# Nanobody substitutions at the surface of a DUF488 domain-containing protein

A tryptophan in a strand near the C terminus was the most distinctive residue of the target site, which also took in a histidine and a glutamate on an earlier loop. The target was a DUF488 domain-containing protein from a candidate division WOR-3 bacterium, and the binder was a 125-residue nanobody. All structures and binding outcomes here were computed, and none was measured.

Target sequence: MLKLIYTLGTGTRGIDNFLKIIKNFHIETVVDVRRFPTSKIEDFKKERLLLRCLKEGIEYIHLGDELGGYRKGGYEKWTKSDAFKSGIDKVAKIANNKIVCIICAETLPWKCHRRFIGKKLLTMGYRVIHIIDEKHTWVPKNESSKQMAFK

Starting nanobody: QVQLVESGGGVVQPGRSLRLSCAASGSTSFAIGIGWYRQAPGKQRELVASINVVNGRTNYADSVKGRFTISRDNSKNTMYLQMNSLKPEDTAVYYCYARVLPAITPGFFELYDYWGQGTQVTVSS

The predicted pose of the binder on its target:
């Protein structure tokens, strides 16, 4: 069984482009790690995004309390908290059975707290792939020896 | 480079069965999506069946549920579609399909789709 996690930023893209990307990568569950799941784009507000995902057969889960950004002392310190560890365990449990994508607002993964989430999952043996757009991805520098190709 | 070759198509009467095979060859097995699509004349290509690469669960179009079974044999790098209780509406060119992301090292990677040449399935009396 492959240990795989995707990430994706909502950025300024529309909901139709977002869902096309989700389907292109065969994502089954969207895990929203925005601390405050709101947006200037109506379809990316939590309640609307949940409904739009459901319409396409995609599960939506909000883990902003556990994994959201905007943390006193910085997000790296937050990664040591019990709440963060609990959120990571929840993501890992889902990812063992379904193709999961972690989402936040920032388009670029290296500018987003999701990079720390990805870094933690890498140490747990997950392959982490940051989706940029419909066809392009970025794989972060591997600071763990456990990342593996699909076989 | 991935090459996909379908076989097993043909002409059959309604109610009969066919088994399609898709042999994969090439430099990588980094598929993130594998499955079968079909295209009837004048219609868009549609997904028939797929395999979730994470957990091995299968997915089917509503029109084929209960009649078709997708499977794979990783030791032979081959995917199969068992098509039972065939109907005239199943008449189409069937394509095996792999969506590949060769992202095994740090860096930027492009998602790439590989399609077989197609195999004709015709269901007629």
């Amino acid at each position: 069984m492959l240990k795989l996690i995707y990430t994706l930023g909502t950025g300024t893209r529309g909901i139709d482009n977002f869902l096309k990307i989700i389907k292109n990568f065969h994502i089954e569950t969207v895990v929203d790690v925005r601390r405050f799941p709101t947006s200037k784009i109506e379809d990316f507000k939590k309640e609307r995004l949940l409904l739009r995902c459901l319409k396409e057969g995609i599960e939506y889960i909000h883990l902003g309390d556990e994994l959201g950004g905007y943390r006193k002392g910085g997000y790296e310190k937050w990664t040591k908290s019990d709440a963060f560890k609990s959120g990571i365990d929840k993501v890992a449990k889902i990812a063992n059975n379904k193709i999961v994508c972690i989402i936040c607002a920032e388009t670029l993964p290296w500018k987003c707290h999701r990079r720390f989430i990805g870094k933690k999952l890498l140490t747990m043996g997950y392959r982490v792939i940051h989706i940029i757009d419909e066809k392009h991805t970025w794989v972060p520098k591997n600071e763990s020896s456990k990342q593996m190709a699909f076989k | 480079q991935v090459q996909l070759v379908e076989s097993g198509g043909g002409v059959v009467q309604p109610g009969r069965s066919l088994r399609l095979s898709c042999a994969a060859s090439g430099s990588t097995s980094f598929a993130i999506g594998i499955g079968w699509y079909r295209q009837a004349p004048g219609k868009q290509r549609e997904l028939v069946a797929s395999i979730n690469v994470v957990n091995g669960r299968t997915n089917y179009a509503d029109s084929v549920k209960g009649r078709f079974t997708i499977s794979r044999d990783n030791s032979k790098n081959t995917m199969y579609l068992q098509m039972n209780s065939l109907k005239p509406e199943d008449t189409a060119v069937y394509y095996c399909y792999a969506r590949v992301l060769p992202a095994i090292t740090p860096g930027f990677f492009e998602l790439y789709d590989y399609w077989g040449q197609g195999t004709q399935v015709t269901v007629s009396s």

Residues are numbered sequentially along each chain, without an antibody numbering scheme. In the starting model, CDR3 ran along target residues K135 to K141, including the tryptophan, W138. CDR2 met target E28, N97 and I99, while CDR1 touched F25, A149 and F150. Each mutant was compared with the parent sequence, meaning the best design up to that point.

## S29A

S29A in CDR1 was strongly disfavored by the calculation. The serine had made no lasting contact with the target, yet the alanine mutant could not be docked reliably. The contacts did not explain this, although the lost hydroxyl may have helped shape the loop. Serine was retained.

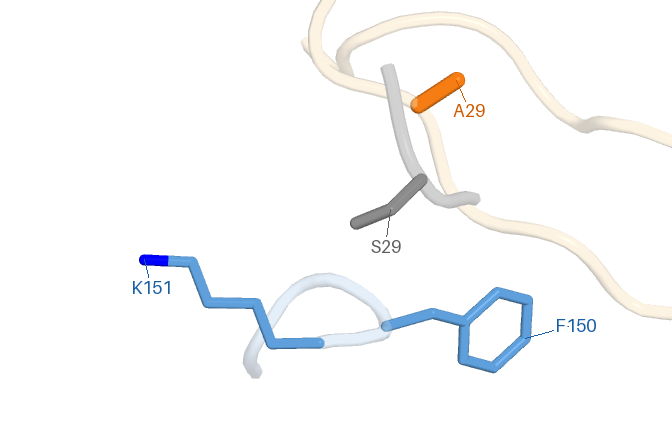
S29A is overlaid on the earlier design's pose near target F150 and K151, with the old side chain gray, the new one orange and target residues blue. Throughout, dashed lines are the polar contacts of just the one model drawn; a bond that most other predictions lack is treated as absent in the text.

## F108L

With F108L in CDR3, the modelled interaction got weaker. The phenylalanine had rested against target W110 and W138, whereas leucine met I132 and H136. Binder V53 gained a backbone hydrogen bond to target L2, but binder R57 lost its links to E28 and N97, and binder L101 left T137. An aromatic ring probably suited the tryptophan surface better, and F108 stayed.

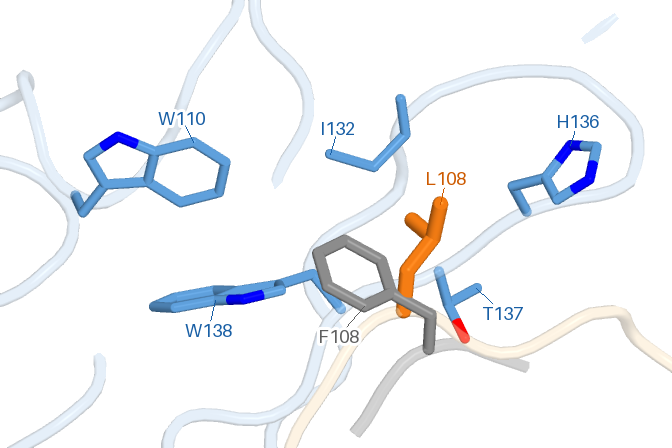
F108L is shown with target W110, I132, H136, T137 and W138.

## G33L

G33L in CDR1 came out ahead in the prediction. Glycine had only grazed target H26, while leucine lay against it, plausibly filling space beside the ring. CDR2 contacts changed too. Binder V54 formed a backbone hydrogen bond with target L2, and binder N55 reached I99 and replaced N52 as a hydrogen-bond partner of target E28. This mutant became the parent sequence.

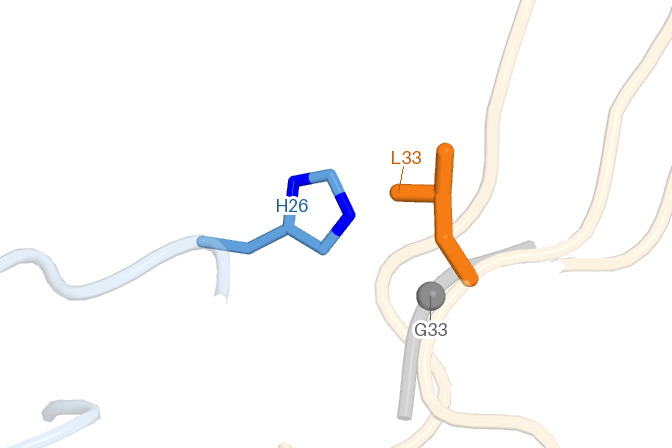
G33L is shown beside target H26.

## F109V

The modelled interaction became much weaker with F109V in CDR3. Valine preserved the backbone pairing with target T137, but lost a further hydrogen bond to that residue and the contact with V139. Its short, branched side chain may have supported this stretch of the loop less well than a ring. The substitution was dropped.

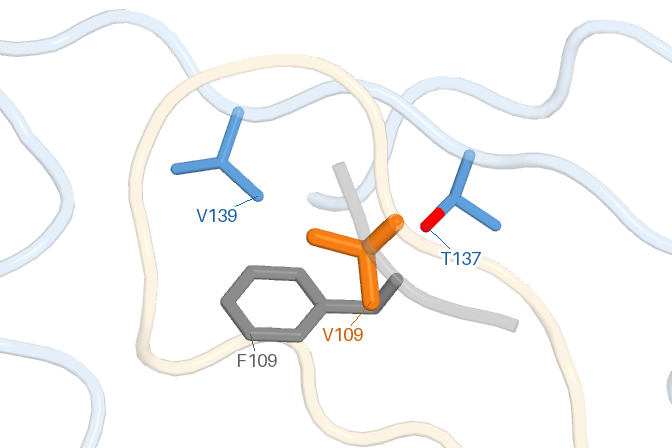
F109V is shown with target T137 and V139.

## P106V

P106V, also in CDR3, fell far behind in the prediction. Proline had nestled against target P140 and K141, and with valine the placement of the nanobody became uncertain. Proline restricts its own backbone, so it may have held the loop in shape where the target strand ended. P106 was kept.

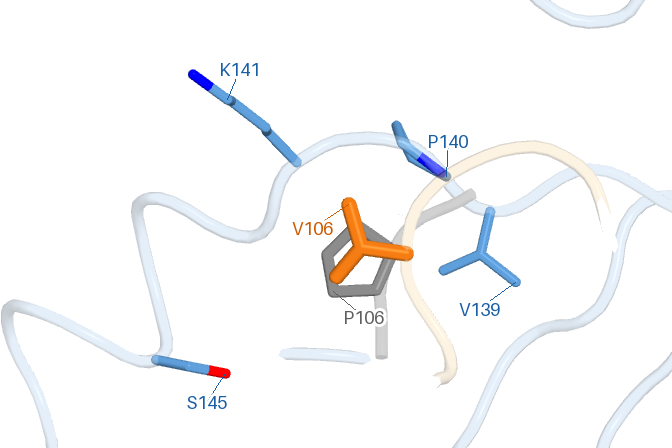
P106V is shown with target V139, P140, K141 and S145.

## L101H

The calculation heavily disfavored L101H in CDR3. Leucine had occupied a largely nonpolar patch formed by target F25, I129 and T137, and the histidine mutant yielded no dependable binding geometry. Burying a polar ring there was probably costly. The parent sequence kept its leucine.

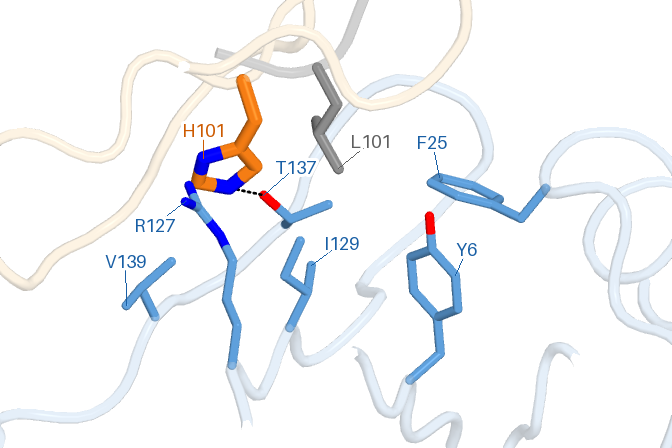
L101H is shown among target Y6, F25, R127, I129, T137 and V139.

## N55Q

N55Q in CDR2 made the modelled interaction far weaker. Asparagine had touched target M1 and I99 while hydrogen-bonding to E28, but no convincing complex emerged with glutamine. The amide chemistry was unchanged, which suggested that the extra methylene did not fit this arrangement. N55 remained.

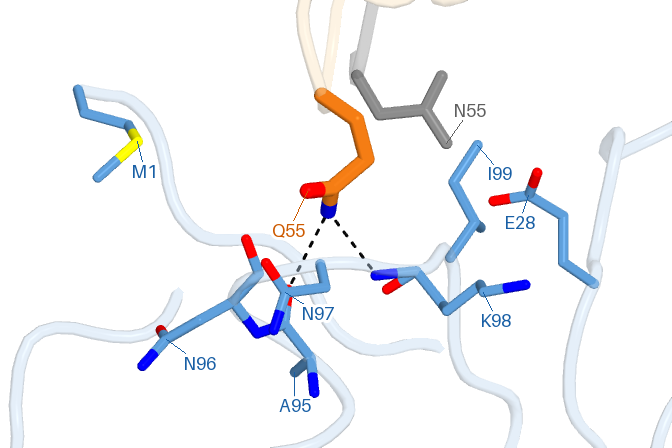
N55Q is shown with nearby target residues including M1, E28, N97 and I99.

## F109W

F109W in CDR3 was favored by the calculation. Tryptophan kept the hydrogen bonds to target T137, although the V139 contact disappeared. Nearby, binder I104 settled against target R127 and I129, while binder L101 lost touch with I129 and T137. The gain may therefore have come from a repositioned loop. Together with the valine result, this pointed to a preference for a large aromatic residue, and W109 joined L33 in the parent sequence.

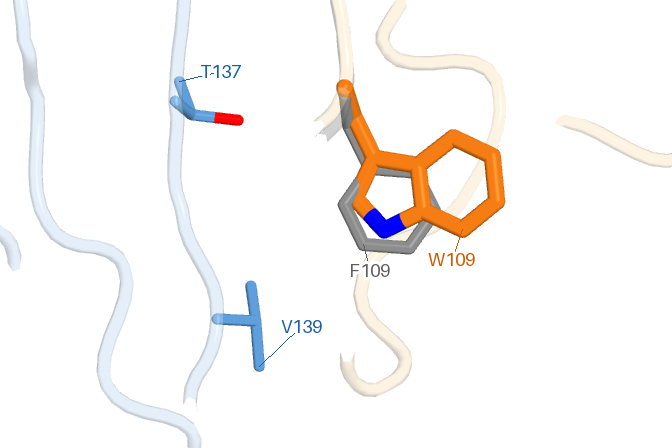
F109W is shown with target T137 and V139.

## F30I

F30I in CDR1 came out behind in the prediction. Phenylalanine, which by then lay against target L2, gave way to an isoleucine that contacted M148 instead. Both side chains are hydrophobic, so the ring's reach or flat shape probably mattered. F30 was retained.

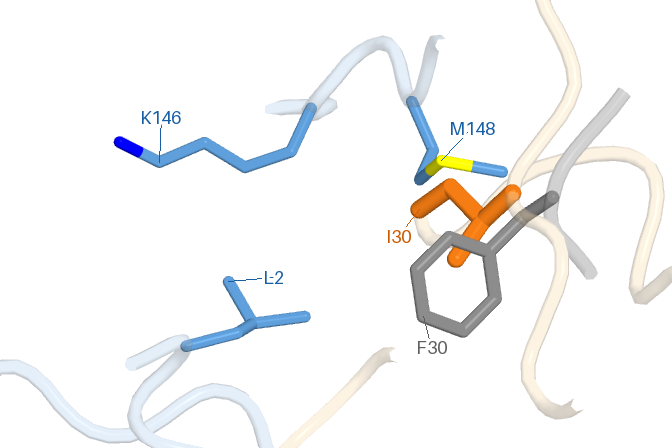
F30I is shown with target L2, K146 and M148.

## G107A

With G107A in CDR3, the modelled interaction weakened sharply. Glycine had formed a main-chain hydrogen bond with target V139, and the alanine mutant could not be positioned with confidence. The added methyl may have crowded the strand or ruled out a backbone conformation accessible to glycine. The substitution was discarded.

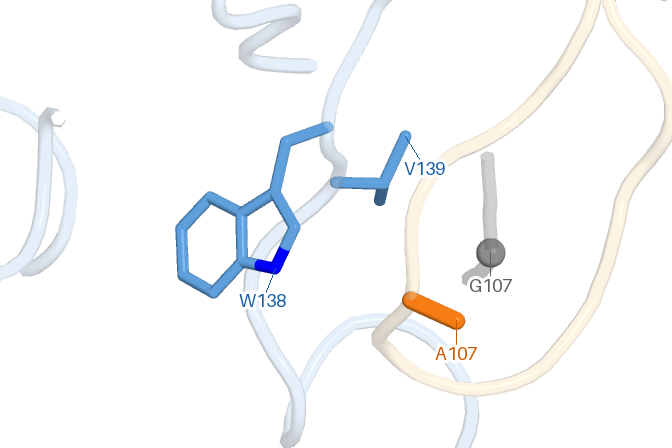
G107A is shown beside target W138 and V139.

## N52K

The modelled interaction got stronger with N52K in CDR2. Asparagine had contacted only target I99. Lysine kept that contact, extended along H26 and formed a salt bridge with E28, while binder F30 gained target L4. A long aliphatic stem ending in a positive charge appeared well matched to this part-nonpolar, part-acidic surface. K52 was carried forward with L33 and W109.

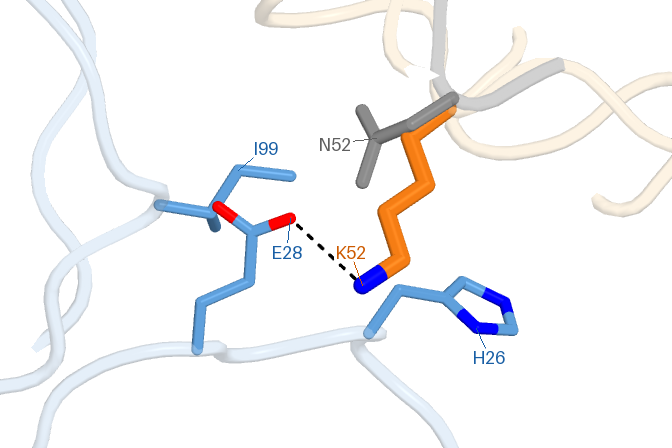
N52K is shown with target H26, E28 and I99.

## E110R

E110R in CDR3 came out about level in the prediction. Arginine lay against target K135 and H136, as glutamate had, and binder D113 gained a salt bridge with K135. The tolerated reversal suggested that charge mattered little here, although the new bridge could have offset a cost. The parent sequence kept E110.

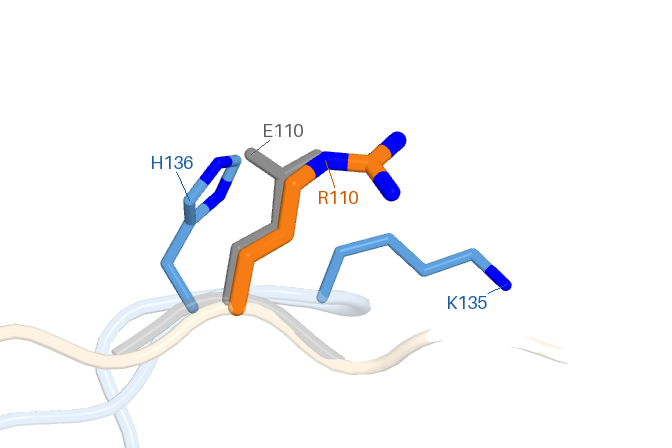
E110R is shown with target K135 and H136.

## K52H

The calculation disfavored K52H in CDR2. Histidine still touched target H26 and E28, but the salt bridge and the I99 contact were gone, as was the backbone hydrogen bond between binder V54 and target L2. Like the earlier asparagine, histidine is shorter than lysine and usually uncharged, which probably suited E28 less well. K52 stayed.

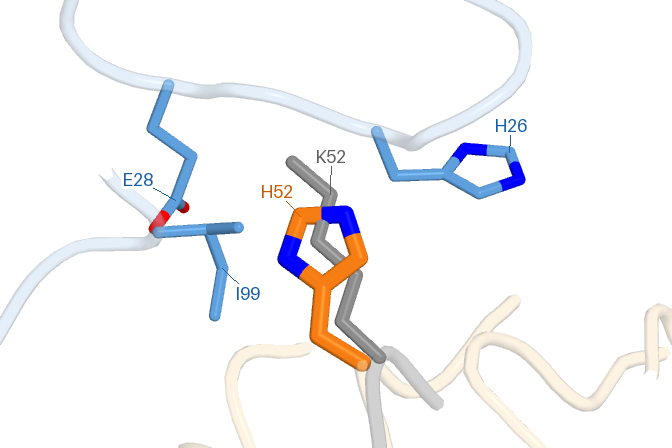
K52H is shown with target H26, E28 and I99.

## I32Y

I32Y in CDR1 finished far behind in the prediction. Isoleucine had fitted against target F25 and H26, whereas tyrosine left the complex without a trustworthy arrangement. The longer, hydroxyl-bearing ring may have been too bulky for that space. I32 was kept.

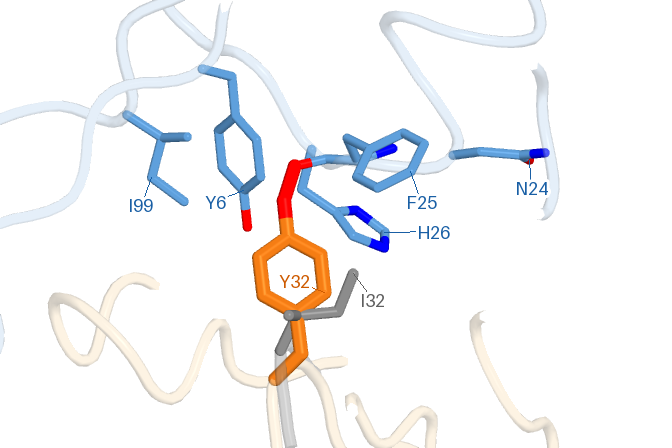
I32Y is shown among target Y6, N24, F25, H26 and I99.

## S29N

S29N in CDR1 left the modelled interaction essentially unchanged. Neither serine nor asparagine engaged the target consistently. Given the alanine result, a small polar side chain may have helped maintain the loop, although the two mutants had different parent sequences. Serine remained.

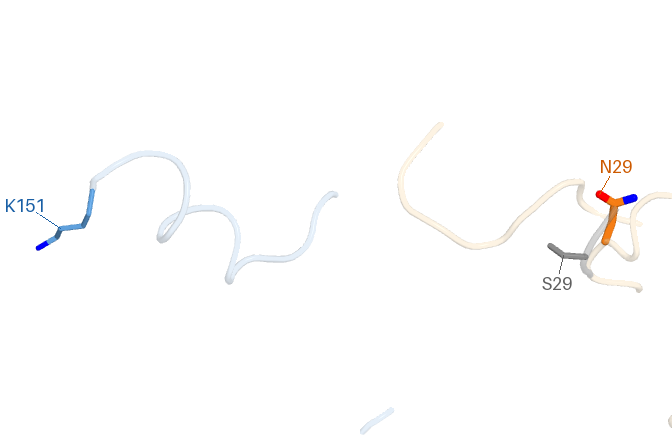
S29N is shown near target K151.

## The resulting design

The best design combined G33L, N52K and F109W. It came out far ahead of the starting nanobody in the prediction, and its interface was modelled with confidence.

Final nanobody: QVQLVESGGGVVQPGRSLRLSCAASGSTSFAILIGWYRQAPGKQRELVASIKVVNGRTNYADSVKGRFTISRDNSKNTMYLQMNSLKPEDTAVYYCYARVLPAITPGFWELYDYWGQGTQVTVSS

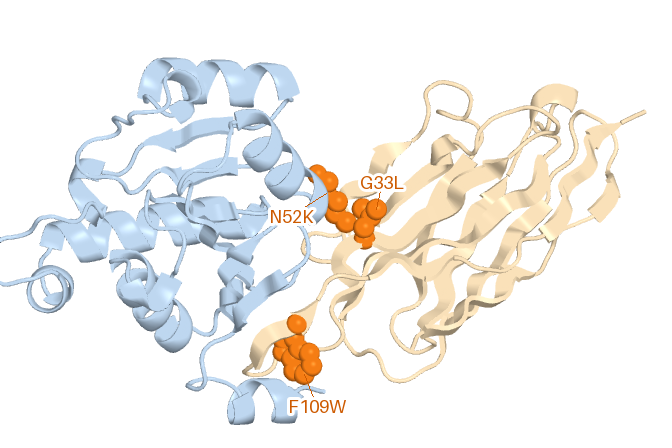
The whole final complex is shown with the target pale blue, the binder pale orange and the side chains that differ from the start as orange spheres.

## What the predictions favored at this site

Along the target strand, the predictions favored a CDR3 whose backbone paired with K135, T137 and V139 through binder positions 111, 109 and 107. The preferred side chains were proline at 106, glycine at 107, phenylalanine at 108 against target W138, and a large aromatic, best of all tryptophan, at 109. Leucine was preferred to histidine at 101, while 110 accepted either charge.

Around target F25 and H26, the calculation favored aliphatic residues at binder positions 32 and 33, with phenylalanine at 30 covering target L2 and L4. Target E28 was best served by lysine at 52 and the short amide of N55, alongside a salt bridge from binder R57.

The changes to avoid, according to the predictions, were added bulk at binder positions 32, 55 and 107, aliphatic replacements for the rings at 30, 108 and 109, and loss of the proline at 106 or the positive charge at 52. Alanine at 29 was also strongly disfavored, even though that position made no steady contact with the target.